Scientist: The target is a MoaF-related domain-containing protein from Enterobacterales: MHSNIYPFVYKAYVFDYDGFVARVTFISETEINFEVLFGPAKGSVGNATYSTQQVSETQYLITWQEEDGGTVVHLDDFVKGQSYSHYTNARHEFFVMNGSICEVIA

The starting binder is an antibody Fv: VH: EVQLVESGGGLVQPGGSLRLSCAASGYTSSIDILHWVRQAPGKGLEWVGYNLLASGKTNYNEKFKGRFTISSDKSKNTAYLQMNSLRAEDTAVYYCSRLSLERIEEYWGQGTLVTVSS VL: DIQMTQSPSSLSASVGDRVTITCRASQAIGNGLAWYQQKPGKAPKLLIYSASNLYTGVPSRFSGSGSGTDFTLTISSLQPEDFATYYCQELFGVPFTFGQGTKVEIK

Here is the predicted structure of the unmutated complex.
Amino acid sequence: MHSNIYPFVYKAYVFDYDGFVARVTFISETEINFEVLFGPAKGSVGNATYSTQQVSETQYLITWQEEDGGTVVHLDDFVKGQSYSHYTNARHEFFVMNGSICEVIA
Amino acid sequence: EVQLVESGGGLVQPGGSLRLSCAASGYTSSIDILHWVRQAPGKGLEWVGYNLLASGKTNYNEKFKGRFTISSDKSKNTAYLQMNSLRAEDTAVYYCSRLSLERIEEYWGQGTLVTVSS
Amino acid sequence: DIQMTQSPSSLSASVGDRVTITCRASQAIGNGLAWYQQKPGKAPKLLIYSASNLYTGVPSRFSGSGSGTDFTLTISSLQPEDFATYYCQELFGVPFTFGQGTKVEIK
């Protein structure tokens, strides 16, 4: 029974942050697969455990940590197709990005 | 196999307009990225912009913004570069390049020549 | 915008030589760099993506290294078909800037 799951679960999306392009598949309520399709680290694939915090009617904070310690925080609006991403990598470099979300077939 | 064919190049006077086309044949996907790249005679490569075909999102080299418009028609599997207010320095071979994001495969057309001469 | 400076602008080499081409970015770009080969009258061909990953079908004599601002393309034993112009391109951020190119000529 999945009557109260978030709308993005079991779906795949392409995130485009002005040329940094990644696909994220929300495999379950807690697991994602990501693949970097274009830009730095193109061809990288990984799985992560994510958490979600709904912060408005259409906006979600979606957060995960990568195996190397990199930290990803998204503010995502799947209705408007807008995403903000704050990423700190294992070297403590900090990236602030915004871009688009488009649903794709997994 | 994927083929890309650019068309629409030719001779145009300064101030004129041209629309270039990039038609794809063979298997492609909707999540591909299509780039436009140009090369002036005897010069290096210059990135013009891209179209992420899944969303229709475009990005441009700022030097062309306002004069060049990138678009696509999914039903025809064709991308377009609309060039307005052309200048002599826009003379170049224009290439389209398509990155298949499902297979990490990159395809290039053979280019179409645009000559802007008074 | 990020500026990409290639060295040398041209070089002459013999078949069998080890050839090294460098590319320097005006700011750190992580591993967001590609190398292309172009022969006269032809479209560019991708050799290396993400600084060091060999593109499918590219011979293993080609390799890429570096991160940050300094990158190198190496041809371990130059072959007759390798005489061409080589370009680096940053893929860190729009606009995706190419270096000015390095022409590799037969000695």

Where does it sit?

Colleague: It covers strands carrying target residues V14, D16, V21, L37, F38, F95 and C102, and loops carrying D18, G19, P40, A41, K42 and V104. The structures and binding effects we discuss are all predicted, not measured. Numbering runs sequentially along each chain. Binder residues are marked HC or LC, for heavy or light chain, and unmarked residues are the target's.

HC I33, HC H35, HC L99, LC L91 and LC F96 gather around F38. HC Y50 hydrogen-bonds to D16, and HC K57 forms salt bridges with D16 and D18. The starting design is our first baseline.

Scientist: What happens with HC L53P and HC S55F, both in CDR-H2?

Colleague: The pair comes out behind in the prediction. HC 53 makes no lasting contact either way. Serine at HC 55 rests against C102, while phenylalanine also reaches V14 and D16. A ring beside that carboxylate may be unfavorable, or proline may strain the loop; this round cannot separate them.

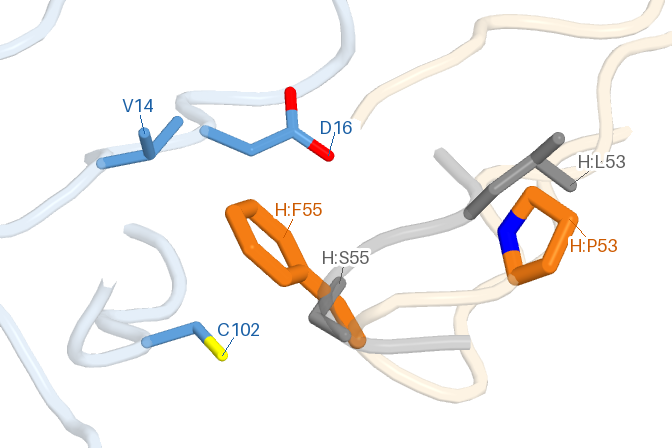
HC S55F and HC L53P near V14, D16 and C102, with old side chains gray, new ones orange and target residues blue. Here and below, any dashes link polar atoms that lie close in one sampled model; the text goes by what most predictions agree on, which may be fewer bonds.

Scientist: And HC I31V with LC S50P?

Colleague: Predicted binding is about unchanged, so the baseline stays. Valine in CDR-H1 keeps isoleucine's contacts with V14 and V104. Proline in CDR-L2 lies against K42 but loses serine's hydrogen bond to its backbone. LC Y49 gains a bond to the G39 backbone, which may compensate.

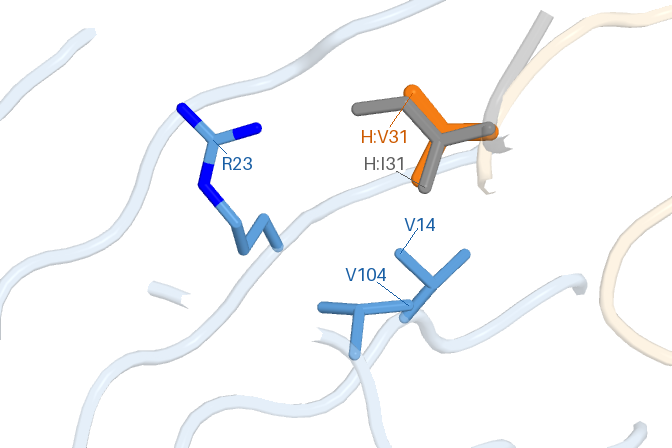
HC I31V with V14, R23 and V104.

Scientist: What about LC L91S, in CDR-L3?

Colleague: It comes out level in the prediction and is not kept. Serine touches F38 just as leucine does, suggesting that this position doesn't need a large hydrophobic side chain.

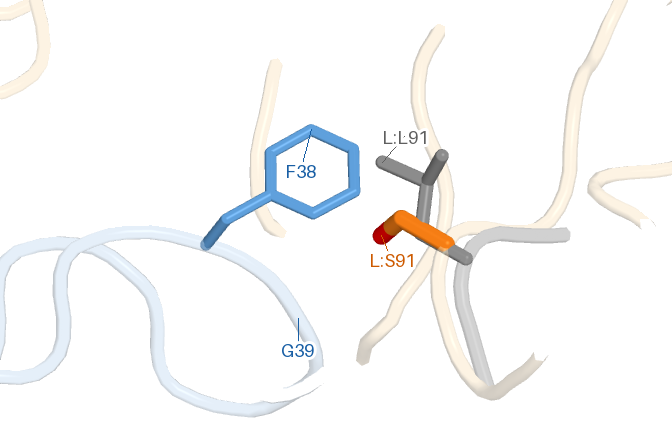
LC L91S with F38 and G39.

Scientist: How does LC G30L fare?

Colleague: It is predicted to bind more tightly and becomes the baseline. Glycine at this CDR-L1 position has no consistent contact, whereas leucine settles against P40 and F95. Covering those nonpolar rings probably explains the gain.

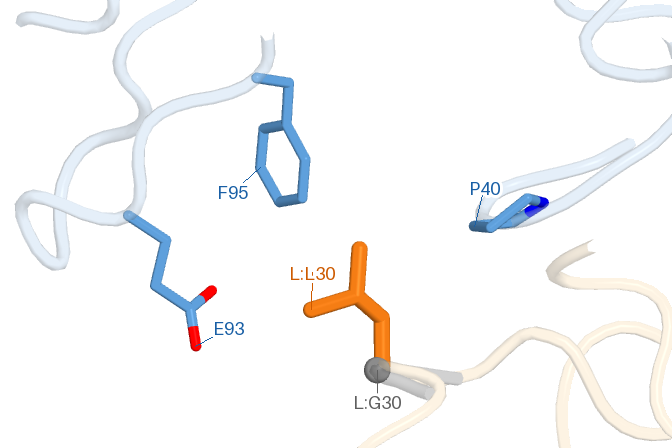
LC G30L with P40, E93 and F95.

Scientist: Next, HC A54I with HC L101A?

Colleague: This design comes out ahead in the prediction, and both substitutions carry forward. Alanine at HC 54 only grazes C102 and V104, while isoleucine sits firmly against both, a plausible hydrophobic gain. In CDR-H3, the shortened HC 101 still meets L37, though HC L99 loses K42. This round alone cannot divide the credit.

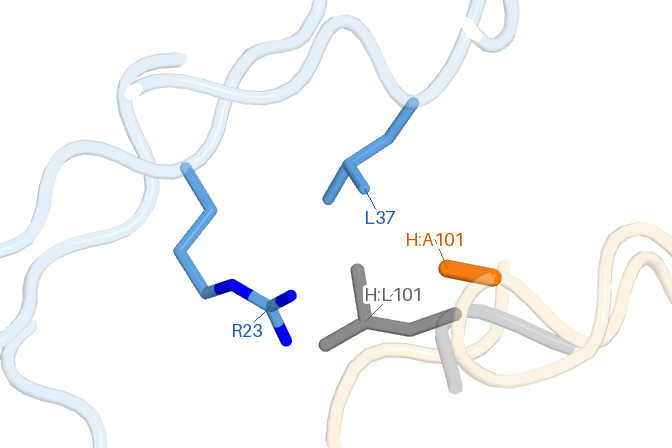
HC L101A with R23 and L37.

Scientist: What does LC N31Y do?

Colleague: It is predicted to bind more weakly. Asparagine hydrogen-bonds to the A41 backbone; tyrosine loses that bond and only brushes P40 and the target's R91. Neighboring LC L30 also loses P40, so the ring seems too bulky for this spot.

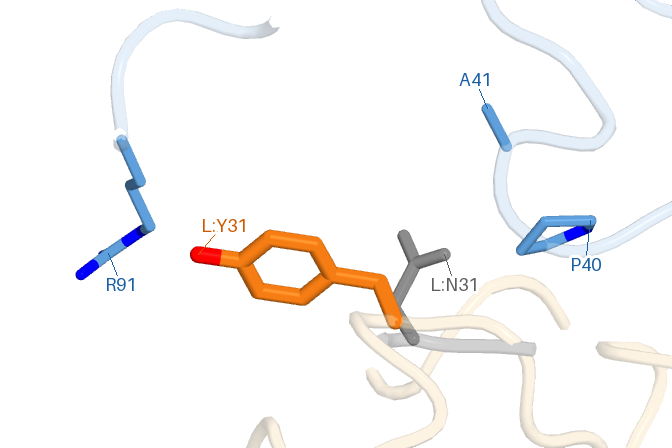
LC N31Y with P40, A41 and R91.

Scientist: And HC I104N together with LC V94L?

Colleague: The prediction puts them ahead, making this the new baseline. HC 104 stays peripheral, skimming K42 and G43 as isoleucine and only K42 as asparagine. Leucine in CDR-L3 lies against D18, which valine hardly reaches. Either the closer fit or the removal of an exposed hydrophobic group could help.

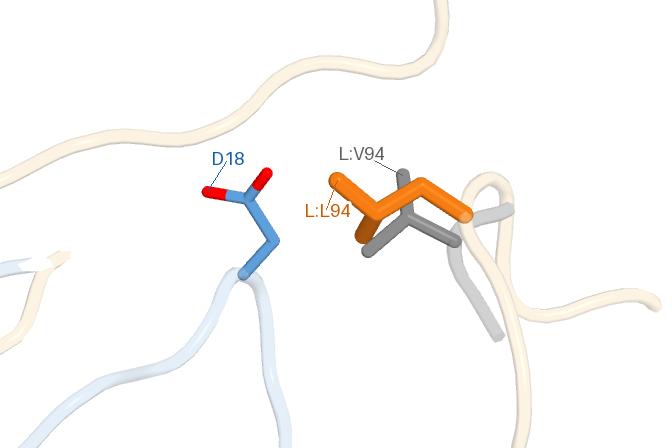
LC V94L with D18.

Scientist: How about HC A101L with LC G32A?

Colleague: There is no real predicted change, and neither is kept. Leucine adds V21 and F38 to its L37 contact, and alanine meets P40 more fully than glycine. However, HC I31 loses V104, HC I33 loses V21 and HC L52 loses V14, so gains and losses may cancel.

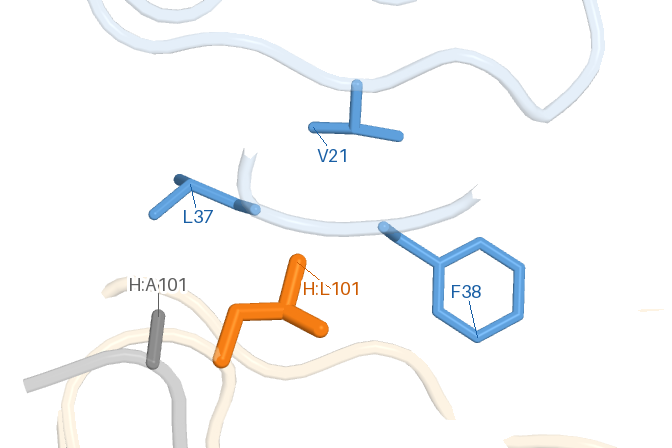
HC A101L with V21, L37 and F38.

Scientist: What comes of HC L52I with LC S50P?

Colleague: The pair falls far behind in the prediction. Leucine at HC 52 lies across V14 and D16; isoleucine keeps D16 but trades V14 for V21. Proline again loses the K42 backbone bond, and LC F96 loses G19. Since that proline was tolerated in an earlier pairing, isoleucine's branching near the backbone is the likelier problem, though it isn't isolated.

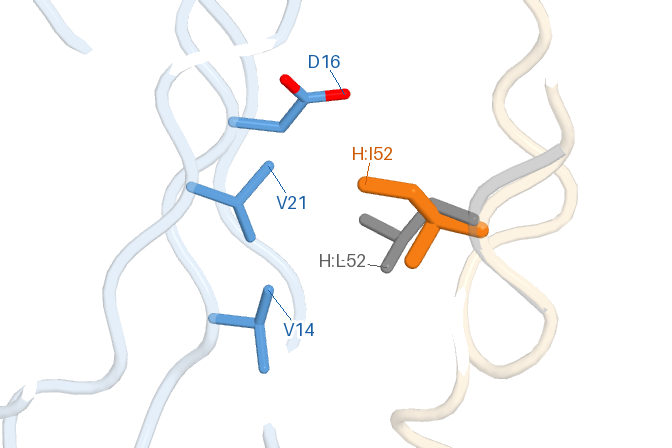
HC L52I with V14, D16 and V21.

Scientist: And HC A101L by itself?

Colleague: It ties with the baseline in the prediction, so alanine stays. Leucine touches F38 as well as L37, but HC I33 again loses V21 and HC L52 loses V14. With size here mattering so little, the earlier paired gain probably comes from HC A54I.

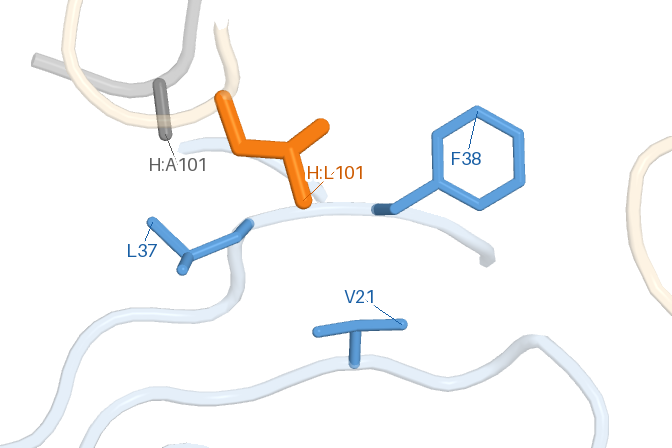
HC A101L with V21, L37 and F38.

Scientist: What about LC N31D?

Colleague: Predicted binding holds steady, as does the baseline. Aspartate has nearly the shape of asparagine and preserves the hydrogen bond to the A41 backbone. Size and hydrogen bonding appear to matter more here than charge.

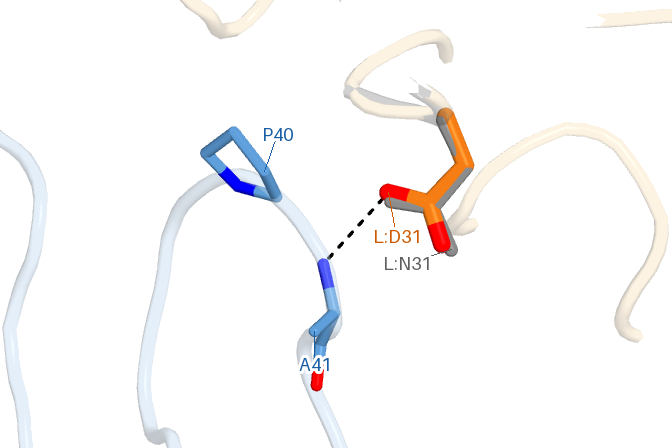
LC N31D with P40 and A41.

Scientist: How does LC N53K do, in CDR-L2?

Colleague: It comes out about even in the prediction and is set aside. Asparagine only grazes K42, and lysine is just as loosely placed beside K42, G43 and S44. The position is probably too exposed to matter much.

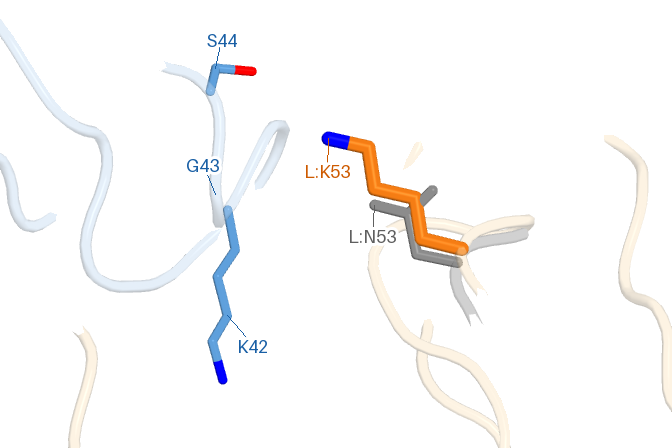
LC N53K with K42, G43 and S44.

Scientist: Now HC L52S with HC N59R?

Colleague: That design is predicted to bind much more weakly. Serine gives up V14 and scarcely reaches D16. Arginine forms a salt bridge with D18, which asparagine only brushes, but HC I33, HC Y50 and HC S55 all lose packing. Removing leucine may leave a gap that the salt bridge cannot offset, although arginine could share the blame.

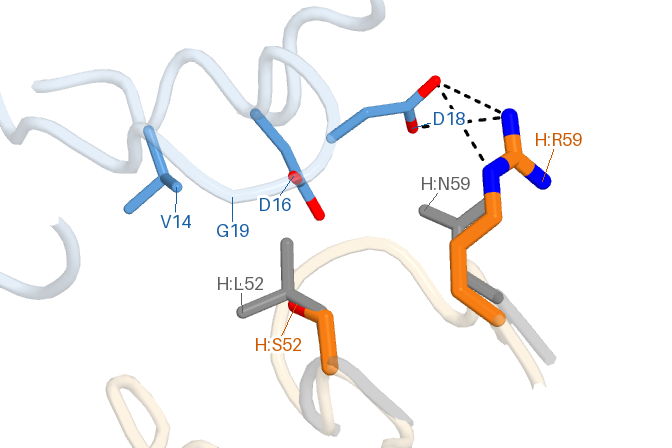
HC L52S and HC N59R with V14, D16, D18 and G19.

Scientist: And HC I31V with LC L91V?

Colleague: The prediction is essentially the same, so the baseline remains. HC 31 keeps V14 and exchanges V104 for L37, while LC 91 shifts from F38 to G39. HC H35 also loses F38, and other contacts drop away. The contacts don't explain why this costs so little.

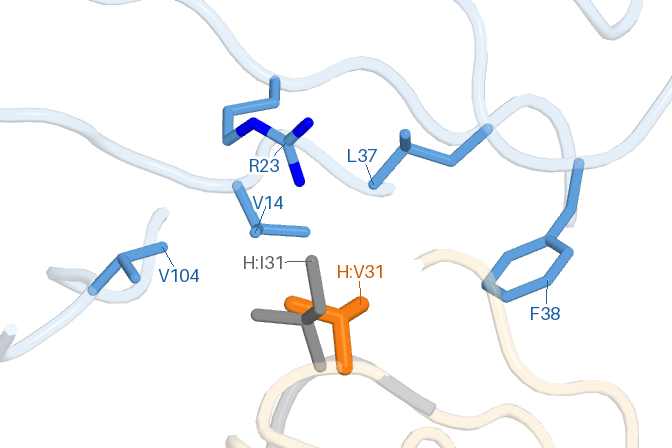
HC I31V with V14, R23, L37, F38 and V104.

Scientist: What happens with HC L52Y?

Colleague: It comes out far behind in the prediction. Tyrosine keeps V14 and D16 and adds V21, but HC I31 loses V14, HC I33 loses V21 and HC Y50 no longer lies against D16. The ring apparently crowds its neighbors. Together with the isoleucine and serine designs, this suggests a space that suits leucine's particular shape.

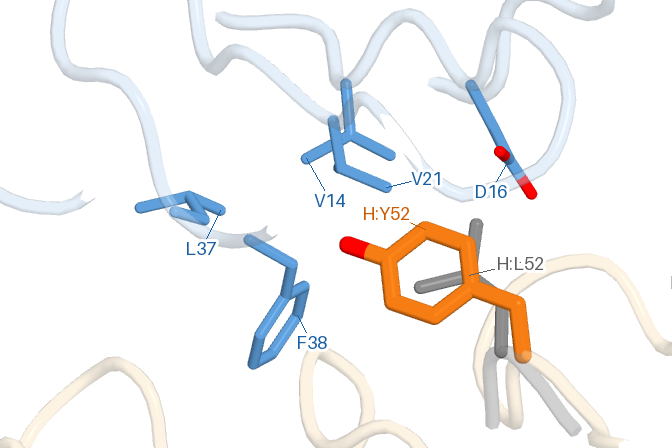
HC L52Y with V14, D16, V21, L37 and F38.

Scientist: How about HC L99F with LC F96Y?

Colleague: Weaker binding is predicted. HC 99, in CDR-H3, leaves F38 for L37 and K42. Tyrosine at LC 96, in CDR-L3, keeps G19 and F38 and adds a hydrogen bond to the G19 backbone. HC E106 gains a salt bridge with K42, while LC L30 loses P40. The lost nonpolar contacts may outweigh the new polar ones, but either substitution could be responsible.

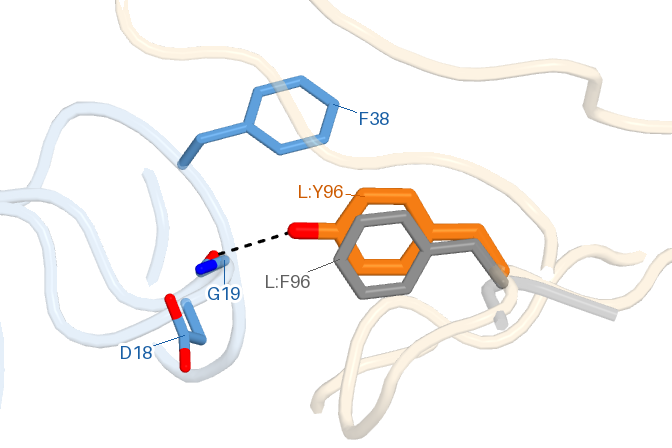
LC F96Y with D18, G19 and F38.

Scientist: And LC G32R with LC F96R?

Colleague: They come out far behind in the prediction, which cannot place the binder reliably, so the new contacts are unknown. In the baseline, the glycine sits lightly beside P40 and the phenylalanine covers G19 and F38. Long, charged side chains are presumably hard to accommodate on this nonpolar surface.

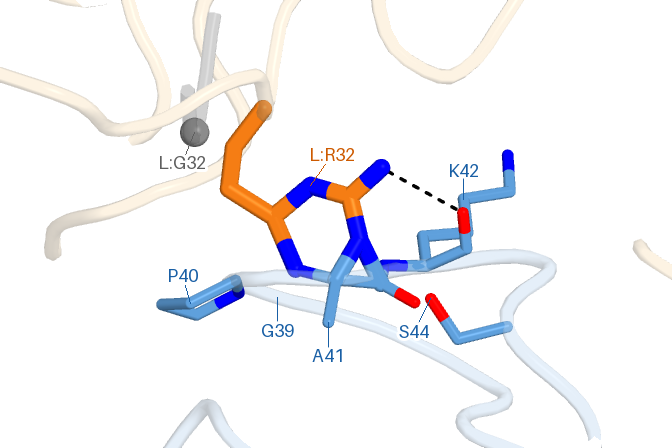
LC G32R with G39, P40, A41, K42 and S44.

Scientist: What about HC K57H with LC F96L?

Colleague: This pair is predicted to bind more weakly. Histidine, shorter and mostly uncharged, still touches D16 but loses lysine's salt bridges with D16 and D18 and its hydrogen bond to the D16 backbone. Leucine keeps F38 but loses G19. Either loss could account for the result.

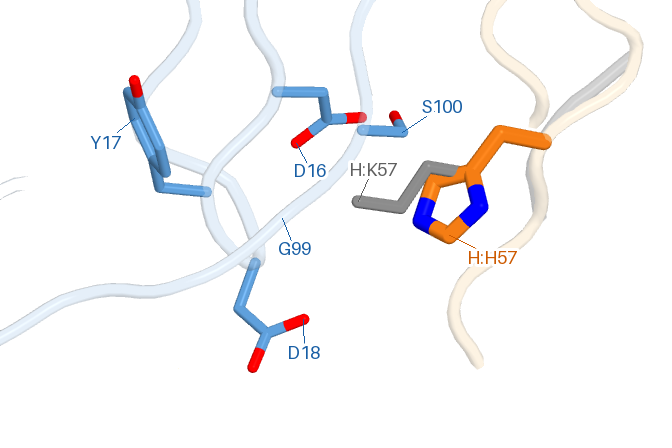
HC K57H with D16, Y17, D18, G99 and S100.

Scientist: Which design is best overall?

Colleague: The baseline carrying HC A54I, HC L101A, HC I104N, LC G30L and LC V94L. It comes out far ahead of the start in the prediction, with a confidently modelled interface: VH: EVQLVESGGGLVQPGGSLRLSCAASGYTSSIDILHWVRQAPGKGLEWVGYNLLISGKTNYNEKFKGRFTISSDKSKNTAYLQMNSLRAEDTAVYYCSRLSAERNEEYWGQGTLVTVSS VL: DIQMTQSPSSLSASVGDRVTITCRASQAILNGLAWYQQKPGKAPKLLIYSASNLYTGVPSRFSGSGSGTDFTLTISSLQPEDFATYYCQELFGLPFTFGQGTKVEIK

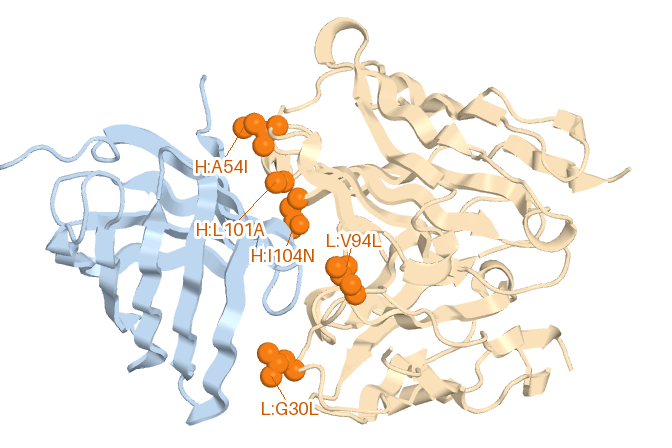
The whole final complex, with the target pale blue, the binder pale orange and side chains that differ from the start as orange spheres.

Scientist: So what does this target want from a binder?

Colleague: The predictions favor a largely nonpolar core around F38, including HC L99 and LC F96, with leucine at HC 52 over V14 and D16. They favor aliphatic side chains on the flanking hydrophobic patches: leucine at LC 30 for P40 and F95, and probably isoleucine at HC 54 for C102 and V104.

The acidic D16 and D18 appear well served by HC K57 and HC Y50, with LC L94 alongside D18. The A41 backbone suits a small hydrogen-bonding partner at LC 31, either asparagine or aspartate. HC 31, HC 101, LC 53 and LC 91 seem tolerant of the substitutions tried.

The predictions argue against replacing HC L52, putting a bulky ring at LC 31, or introducing arginines together at LC 32 and LC 96. They tend to favor a new contact when it leaves the neighboring ones in place.